The target was the DUF7716 domain-containing protein from Gilliamella apicola.

Target sequence: MFVDSDFDDTKKCIESANYYLSETTEEDDDMEEQEDKYLAWLKYATFLAIIDNKLEHHPNASEDDLIEAVIYYLEEDDFLD

Starting minibinder sequence: SILMIKNLFKIVFKLFRKLREAAKNGNLTRRTLASIFKEVAEEVRDQFDDDDDEDEAEEFLALLKDIIEEYYEAVQKKKQ

Predicted complex (target, then binder):
């Protein structure tokens, strides 16, 4: 999954960014070549798993708690329960 | 083609919260899944309200249907 090149791992960006999902390896390669426009970010499946894991452990987790779990994964390469 | 999705986080959050609430209440049925999908689909289609984006909206909705199906099967497997 890709994001705009000015993206950072902040709550504001994660909450409201443009997310780009490619269908083919050729599309992925084309986007990776445009490093002035796009940044490679989390895989779509990984992003979903982070949210699902947090809600499994804390069903009443807030939006901020979910964003914290995403940021934790980006920093630690692990789920925040 | 490349799907550009704004508000992906909010859509995914809404979907998983609704799925988990239904499962917690013992109400994760095919009928409830269709209702959850309908609500999420209305929000997705609002983001793709341009005629050029209609096929992209349906592609993203197909991905969301796959998520819903996997979630339902996982919950049913836990009950067995």
């Amino acid at each position: 999954m890709f994001v705009d090149s000015d993206f950072d791992d902040t709550k504001k960006c994660i909450e409201s960014a443009n997310y780009y999902l490619s269908e083919t390896t050729e599309e992925d390669d084309d986007m990776e070549e445009q490093e002035d426009k796009y940044l490679a970010w989390l895989k779509y499946a990984t992003f979903l798993a982070i949210i699902d894991n947090k809600l499994e452990h804390h069903p009443n987790a807030s939006e901020d708690d979910l964003i914290e779990a995403v940021i934790y994964y980006l920093e630690e390469d692990d789920f925040l329960d | 083609s490349i799907l550009m999705i704004k508000n992906l986080f909010k859509i995914v959050f809404k979907l998983f919260r609704k799925l988990r609430e239904a499962a917690k209440n013992g109400n994760l049925t095919r009928r409830t899944l269709a209702s959850i999908f309908k609500e999420v689909a209305e929000e997705v289609r609002d983001q793709f309200d341009d005629d050029d984006d209609e096929d992209e909206a349906e592609e993203f909705l197909a991905l969301l249907k796959d998520i819903i199906e996997e979630y339902y099967e996982a919950v049913q497997k836990k009950k067995q």

All structures and binding changes came from a computational model of the interface, not from measurement.

Step 1 introduced F13K/K24V into the binder's first helix, where F13 lay against target E63 and L66 and K24 had no persistent contact. Compared with the starting design, the pair was predicted to enhance affinity and became the current lead. K13 rested on target S62 and L66, while binder F9 left target E63 for I14, Y19 and V70. Removing the neighboring ring may have let F9 settle into a more hydrophobic setting, although neither substitution was tested alone.

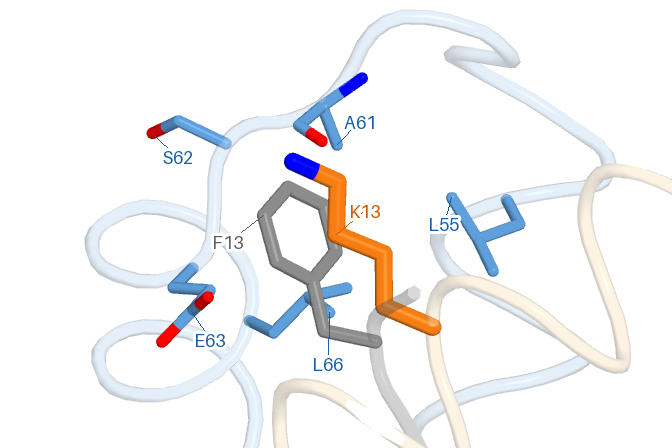
Binder F13K beside target L55, A61, S62, E63 and L66, with the old side chain in gray, the new one in orange and target residues in blue. These views use one predicted model apiece and draw its polar contacts as dashes; some don't hold up in repeat predictions, and the text doesn't count them.

Step 2 placed L3I/I5Y in the binder's strand, where L3 and I5 formed backbone hydrogen bonds with target L21 and Y19, respectively. The substitutions made for a worse predicted binder and were dropped. Both backbone bonds persisted, so the contacts did not explain the decline.

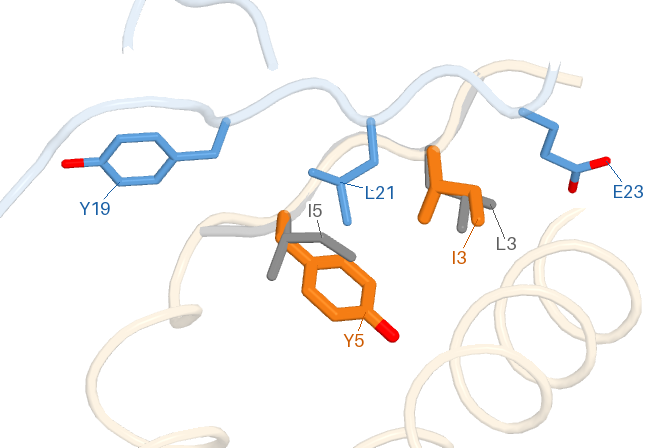
Binder L3I/I5Y with target Y19, L21 and E23.

Step 3 combined S1V/L3M/K6F/R20N. Near the binder's N-terminus, S1 hydrogen-bonded to target E27, L3 paired with L21, and K6 touched N18. In its first helix, R20 formed salt bridges with target D52 and E56 and leaned on L55. Modelled binding trailed that of the current lead, which was retained. V1 added packing, but M3 lacked the backbone bond to target L21, binder M4 lost target N18 and Y20, and N20 scarcely reached the target. Loosened strand pairing and the lost salt bridges were both plausible causes.

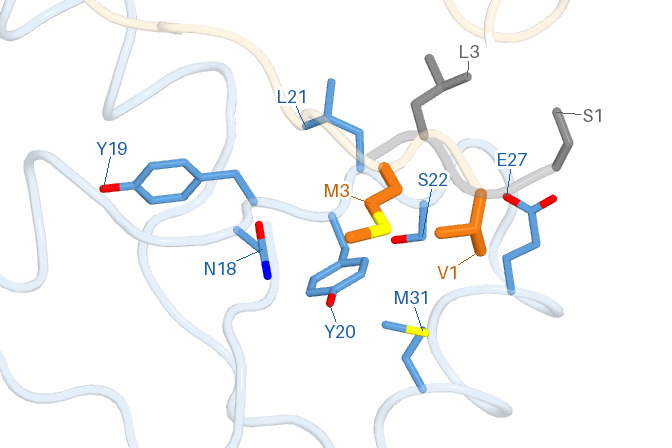
Binder S1V/L3M alongside target N18 to S22, E27 and M31.

Step 4 tested L3V/L63K. Binder L3 paired with the backbone of target L21, which L63 in the binder's third helix only grazed. The pair was predicted to leave affinity about the same, and the lead did not change. V3 kept the backbone bond, K63 lay against target L21, and binder K10 met target E63. Position 3 apparently tolerated a smaller, β-branched residue, perhaps because it worked mainly through its backbone.

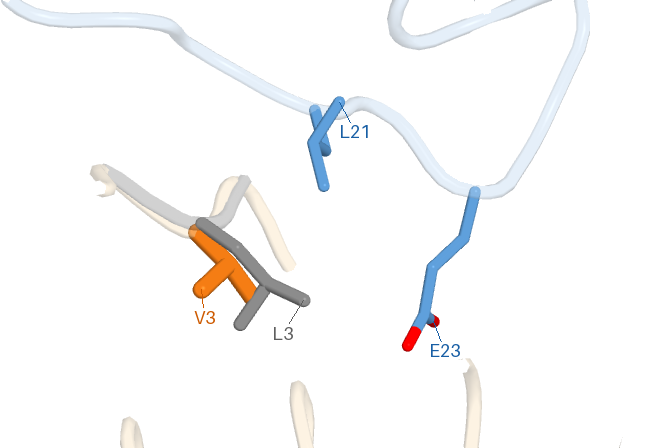
Binder L3V near target L21 and E23.

In step 5, L8F/F60E replaced a first-helix leucine lodged against target M1, Y19 and F47, and a third-helix phenylalanine touching target L21. The result was a worse binder in the model and was not kept. F8 had the same partners as the leucine, whereas E60 made no lasting contact, and the salt bridge from binder R20 to target E56 disappeared. Crowding by the larger ring, or a charge in place of hydrophobic packing, could have been responsible.

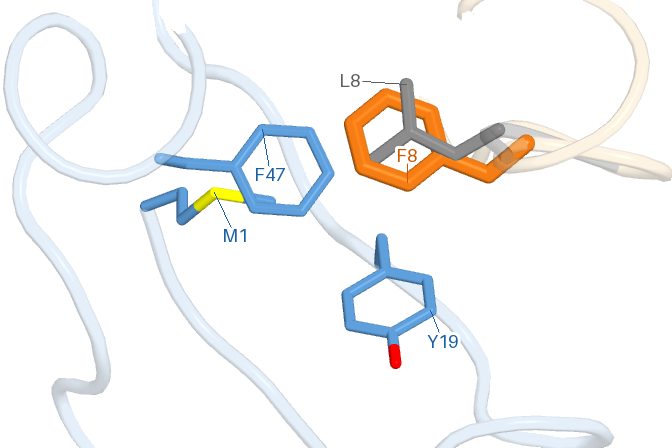
Binder L8F with target M1, Y19 and F47.

Step 6 made K10I/K13V in the first helix, where K10 brushed target E63 and K13 contacted target S62 and L66. Predicted binding surpassed that of the current lead, and both substitutions were carried forward. I10 only skimmed target E15, but V13 nestled against target I51 and L66. Binder R17 gained a hydrogen bond to the backbone of target A61, and binder F9 gave up the contacts acquired in step 1, returning to target E63. A compact hydrophobic residue probably suited the aliphatic surface facing position 13 better than lysine did, though I10 may have contributed.

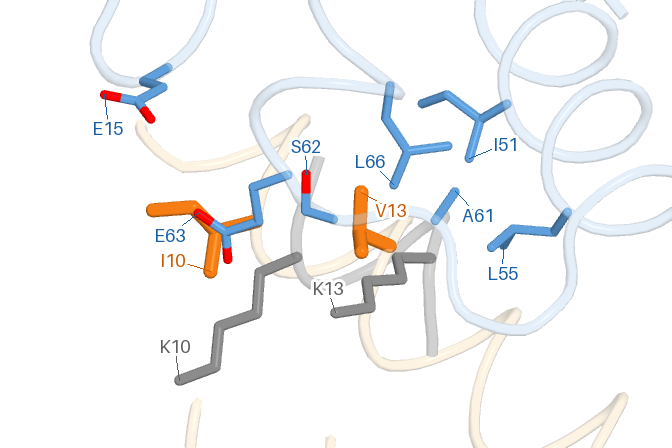
Binder K10I/K13V among target residues including E15, I51, S62, E63 and L66.

Step 7 introduced E21Q/A74R, in the first and third helices respectively, at positions without stable target contacts. The pair was predicted to enhance affinity and was adopted. Q21 still did not engage the target, while R74 formed a salt bridge with target D52, displacing the one from binder R20. The gain may have come from tying the third helix to this acidic residue, from removing a negative charge on a binder facing an acidic target, or from both.

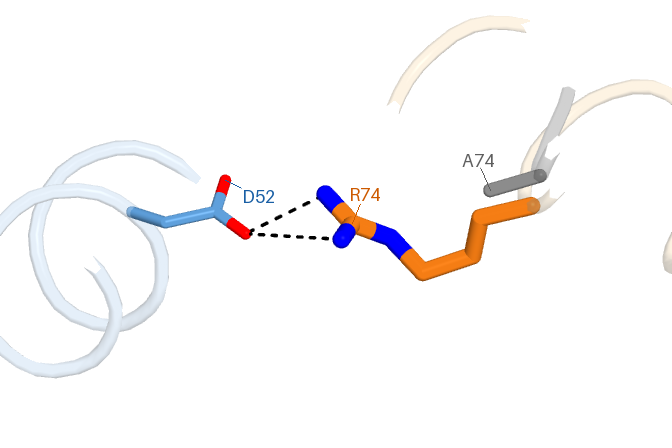
Binder A74R and target D52.

Step 8 examined M4F/R17H. On the binder's strand, M4 lay across target N18 and Y20, and in its first helix R17 hydrogen-bonded to the backbone of target A61. The variant was computed to be a worse binder and was set aside. Both new residues kept those contacts, and H17 added target L55, but binder F9, V12 and V13 all lost touch with target I51. A shift of the helix away from that hydrophobic residue may have accounted for the loss.

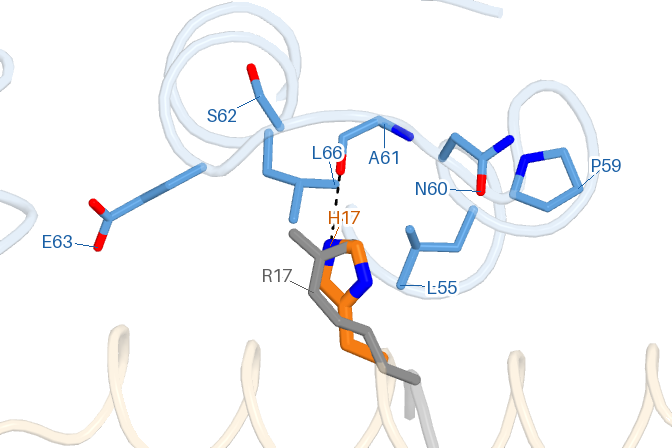
Binder R17H with target L55, P59 to E63, and L66.

Step 9 combined M4F/V12I/F16L/K78I. Binder M4 contacted target N18 and Y20; V12 and F16 shared target L48 and I51, with F16 also reaching D52; and K78, in the third helix, formed a salt bridge with target E56. Expected binding fell behind that of the current lead, which stood. F4 and L16 retained their partners, but I12 made only glancing contact, the salt bridge was gone, and binder R20 lost its hydrogen bond to the backbone of target L55. The missing polar contacts were a possible cause, as was M4F, which also featured in step 8.

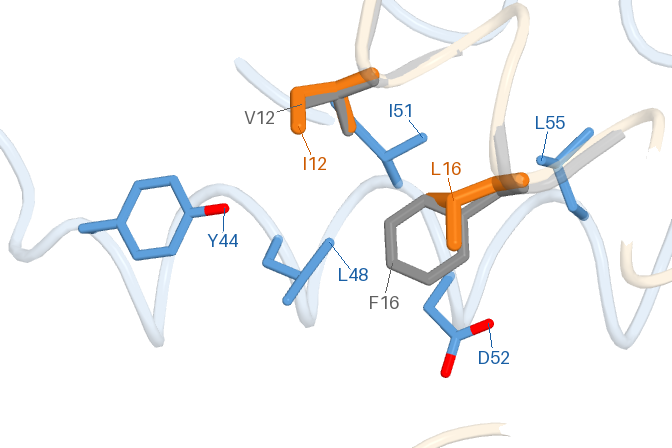
Binder V12I/F16L facing target Y44, L48, I51, D52 and L55.

Step 10 tested I2V/R74P. I2, in the binder's N-terminal loop, sat against target Y20, S22, E27 and M31, and R74 paired with target D52. The substitutions were predicted to reduce affinity sharply and were discarded. V2 lost only target S22, whereas P74 had no steady partner. Binder R20 regained target D52, but binder K78 lost its salt bridge to target E56. Proline lacks both arginine's charge and the amide hydrogen needed within a helix, so it probably disturbed this end of the third helix.

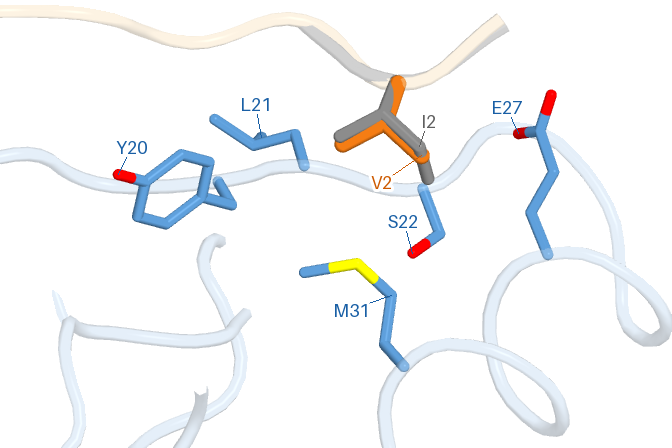
Binder I2V with target Y20, L21, S22, E27 and M31.

In step 11, F9M/F16V replaced two aromatic residues of the first helix. F9 had contacted target E15, F47, I51, E63, L66 and I67, and F16 had covered target L48, I51 and D52. This made for a far worse predicted binder, and the lead was unchanged. M9 kept the hydrophobic partners but lost the glutamates, V16 reached only target L55, and binder K78 again lost target E56. The smaller side chains likely filled the target's hydrophobic surface less completely than the rings had.

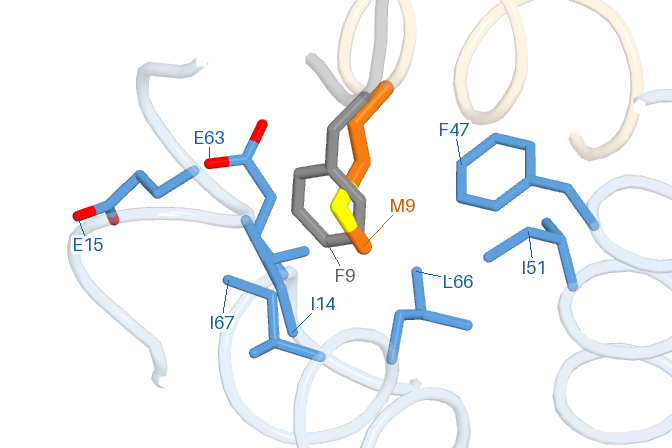
Binder F9M amid target I14, E15, F47, I51, E63, L66 and I67.

Step 12 introduced L8V/R20H into the first helix. L8 touched target M1, Y19 and F47, while R20 lay along target L55 and E56 and hydrogen-bonded to the L55 backbone. Computed binding resembled that of the current lead, so the pair was not adopted. V8 lost target M1, and H20 maintained the packing while hydrogen-bonding to target D52. A positive charge at position 20 thus seemed dispensable in this background, provided that the side chain still reached the target.

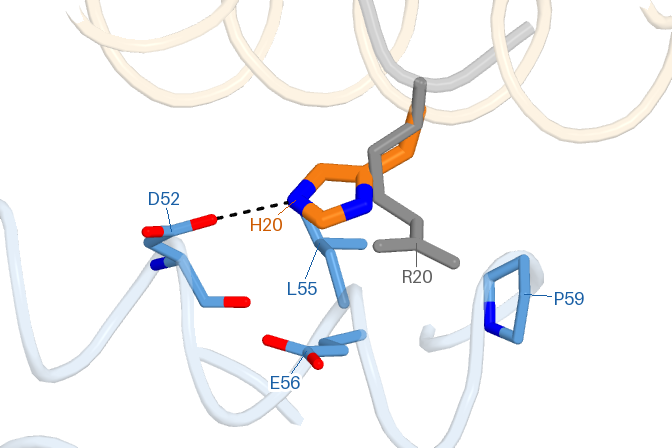
Binder R20H beside target D52, L55, E56 and P59.

Step 13 made L3E/R17F, at binder positions that hydrogen-bonded to the backbones of target L21 and A61, respectively. The pair was predicted to reduce affinity greatly and was rejected. The model could not place the variant reliably, leaving no contacts to interpret. Repulsion between binder E3 and nearby target E23, or a poor fit of the rigid ring at position 17, remained conjectures.

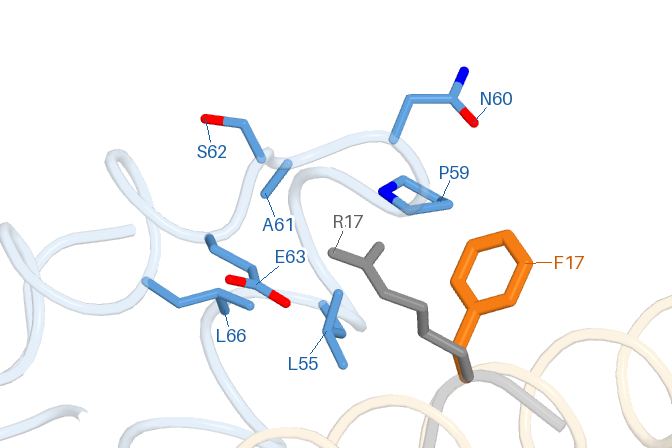
Binder R17F, superimposed on the current lead's pose, with target L55, P59 to E63, and L66.

Step 14 combined F9R/V12I/F16T/R74H. Binder F9, V12 and F16 together covered a patch including target F47, L48, I51, L66 and I67, and R74 supplied the salt bridge to target D52. The model rated the variant a far worse binder, and it was not pursued. No dependable binding arrangement emerged. Arginine would presumably be costly to bury at position 9, threonine much too small to replace a ring, and histidine a weak partner for aspartate, but these effects could not be separated.

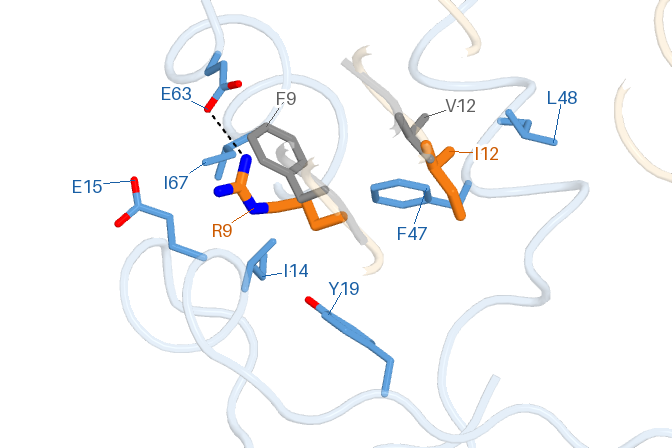
Binder F9R/V12I, overlaid on the current lead's pose, with target I14, E15, Y19, F47, L48, E63 and I67.

Step 15 tested I5V/V12I/R17M/D49A. Binder I5 paired with target Y19 and touched L21, V12 contacted target L48 and I51, and R17 bonded to the backbone of target A61. D49, in the second helix, had no regular target partner. Predicted binding exceeded that of the current lead, and the variant replaced it. V5 kept the backbone pairing, I12 met target F47 and L48, and M17 lay on target L55 and L66, while A49 stayed out of contact. Binder L3 and L8 gained packing against target L21, although F9 and V13 lost target I51. Flexible methionine may have suited the neighboring leucines, and D49A may have eased charge repulsion, but no single substitution could be credited.

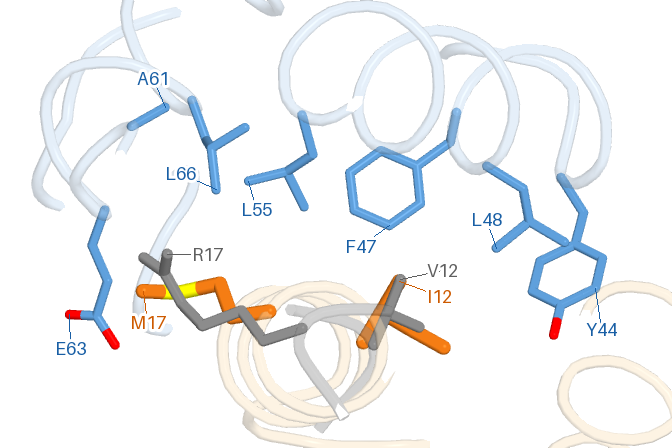
Binder V12I/R17M with target Y44, F47, L48, L55, A61, E63 and L66.

Step 16 introduced L3I/N7H. Binder L3 both paired with and rested against target L21, and the loop residue N7 lightly touched target E15, S16 and A17. The pair was predicted to reduce affinity and was not retained. I3 kept the backbone bond but lost the packing, H7 merely brushed target A17, and binder L8 lost target F47. Looser packing around the strand was a possible explanation. β-branching alone was unconvincing, since the step 4 variant had tolerated valine here.

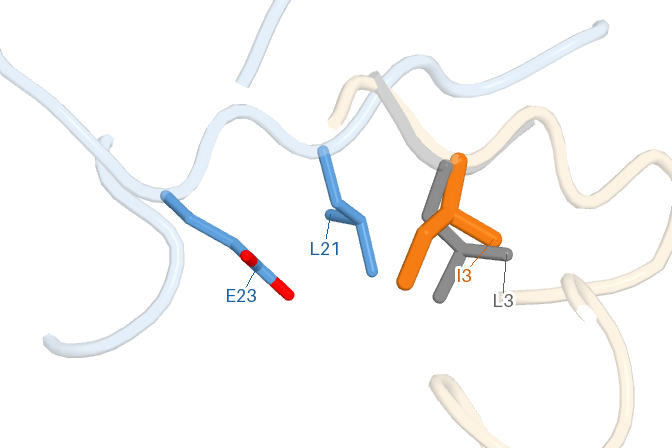
Binder L3I next to target L21 and E23.

Step 17 combined I2V/N7Y/F9S/F16Q. In the binder's loops, I2 contacted target Y20, S22, E27 and M31, and N7 made only marginal contact. In its first helix, F9 sat against target I14, E15, F47 and I67, and F16 against target L48, I51 and D52. The substitutions made for a far worse predicted binder, so the lead stood. The complex was too uncertain for contacts to be assigned. As in steps 11 and 14, both phenylalanines had been removed, and their polar replacements probably could not cover the hydrophobic surface.

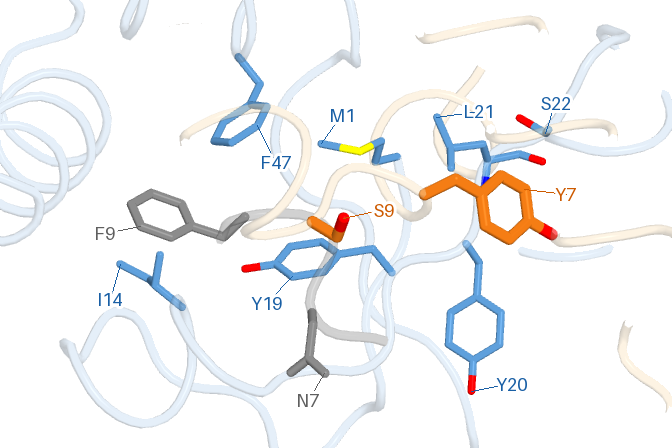
Binder N7Y/F9S, placed on the current lead's pose, with target M1, I14, Y19 to S22, and F47.

The best design overall was that of step 15, which differed from the start by I5V/K10I/V12I/F13V/R17M/E21Q/K24V/D49A/A74R. It was predicted to bind far better than the starting design, and its interface was modelled with confidence.

Final minibinder sequence: SILMVKNLFIIIVKLFMKLRQAAVNGNLTRRTLASIFKEVAEEVRDQFADDDDEDEAEEFLALLKDIIEEYYERVQKKKQ

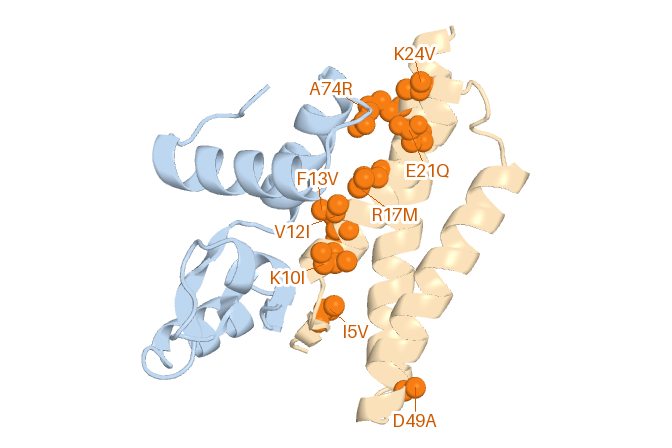
The whole final complex, with the target in pale blue, the binder in pale orange and side chains that differ from the start as orange spheres.

Taken together, the predictions favored a binder that paired a short strand with the target and laid a hydrophobic helix beside it. Binder positions 3 and 5 supplied backbone hydrogen bonds to target L21 and Y19, with leucine and valine in the best design, while binder I2 and M4 covered target Y20. On the helix, the favored pattern was phenylalanine at 9 and 16, aliphatic residues at 8, 12 and 13, and methionine at 17, facing target F47, L48, I51, L55, L66 and I67. At the acidic edge, the favored designs carried long basic side chains, with binder R74 and K78 pairing with target D52 and E56. Position 20 appeared to need enough reach to pack and hydrogen-bond there, which arginine or histidine provided.

The predictions most consistently disfavored replacing F9 and F16 together, since every such variant fared far worse. Large predicted losses also accompanied proline at 74 and the pair L3E/R17F, and more moderate ones accompanied aromatic residues at binder positions 4, 5, 6 or 8 and isoleucine at 3. Because every step changed several residues, these preferences for individual positions remained inferences.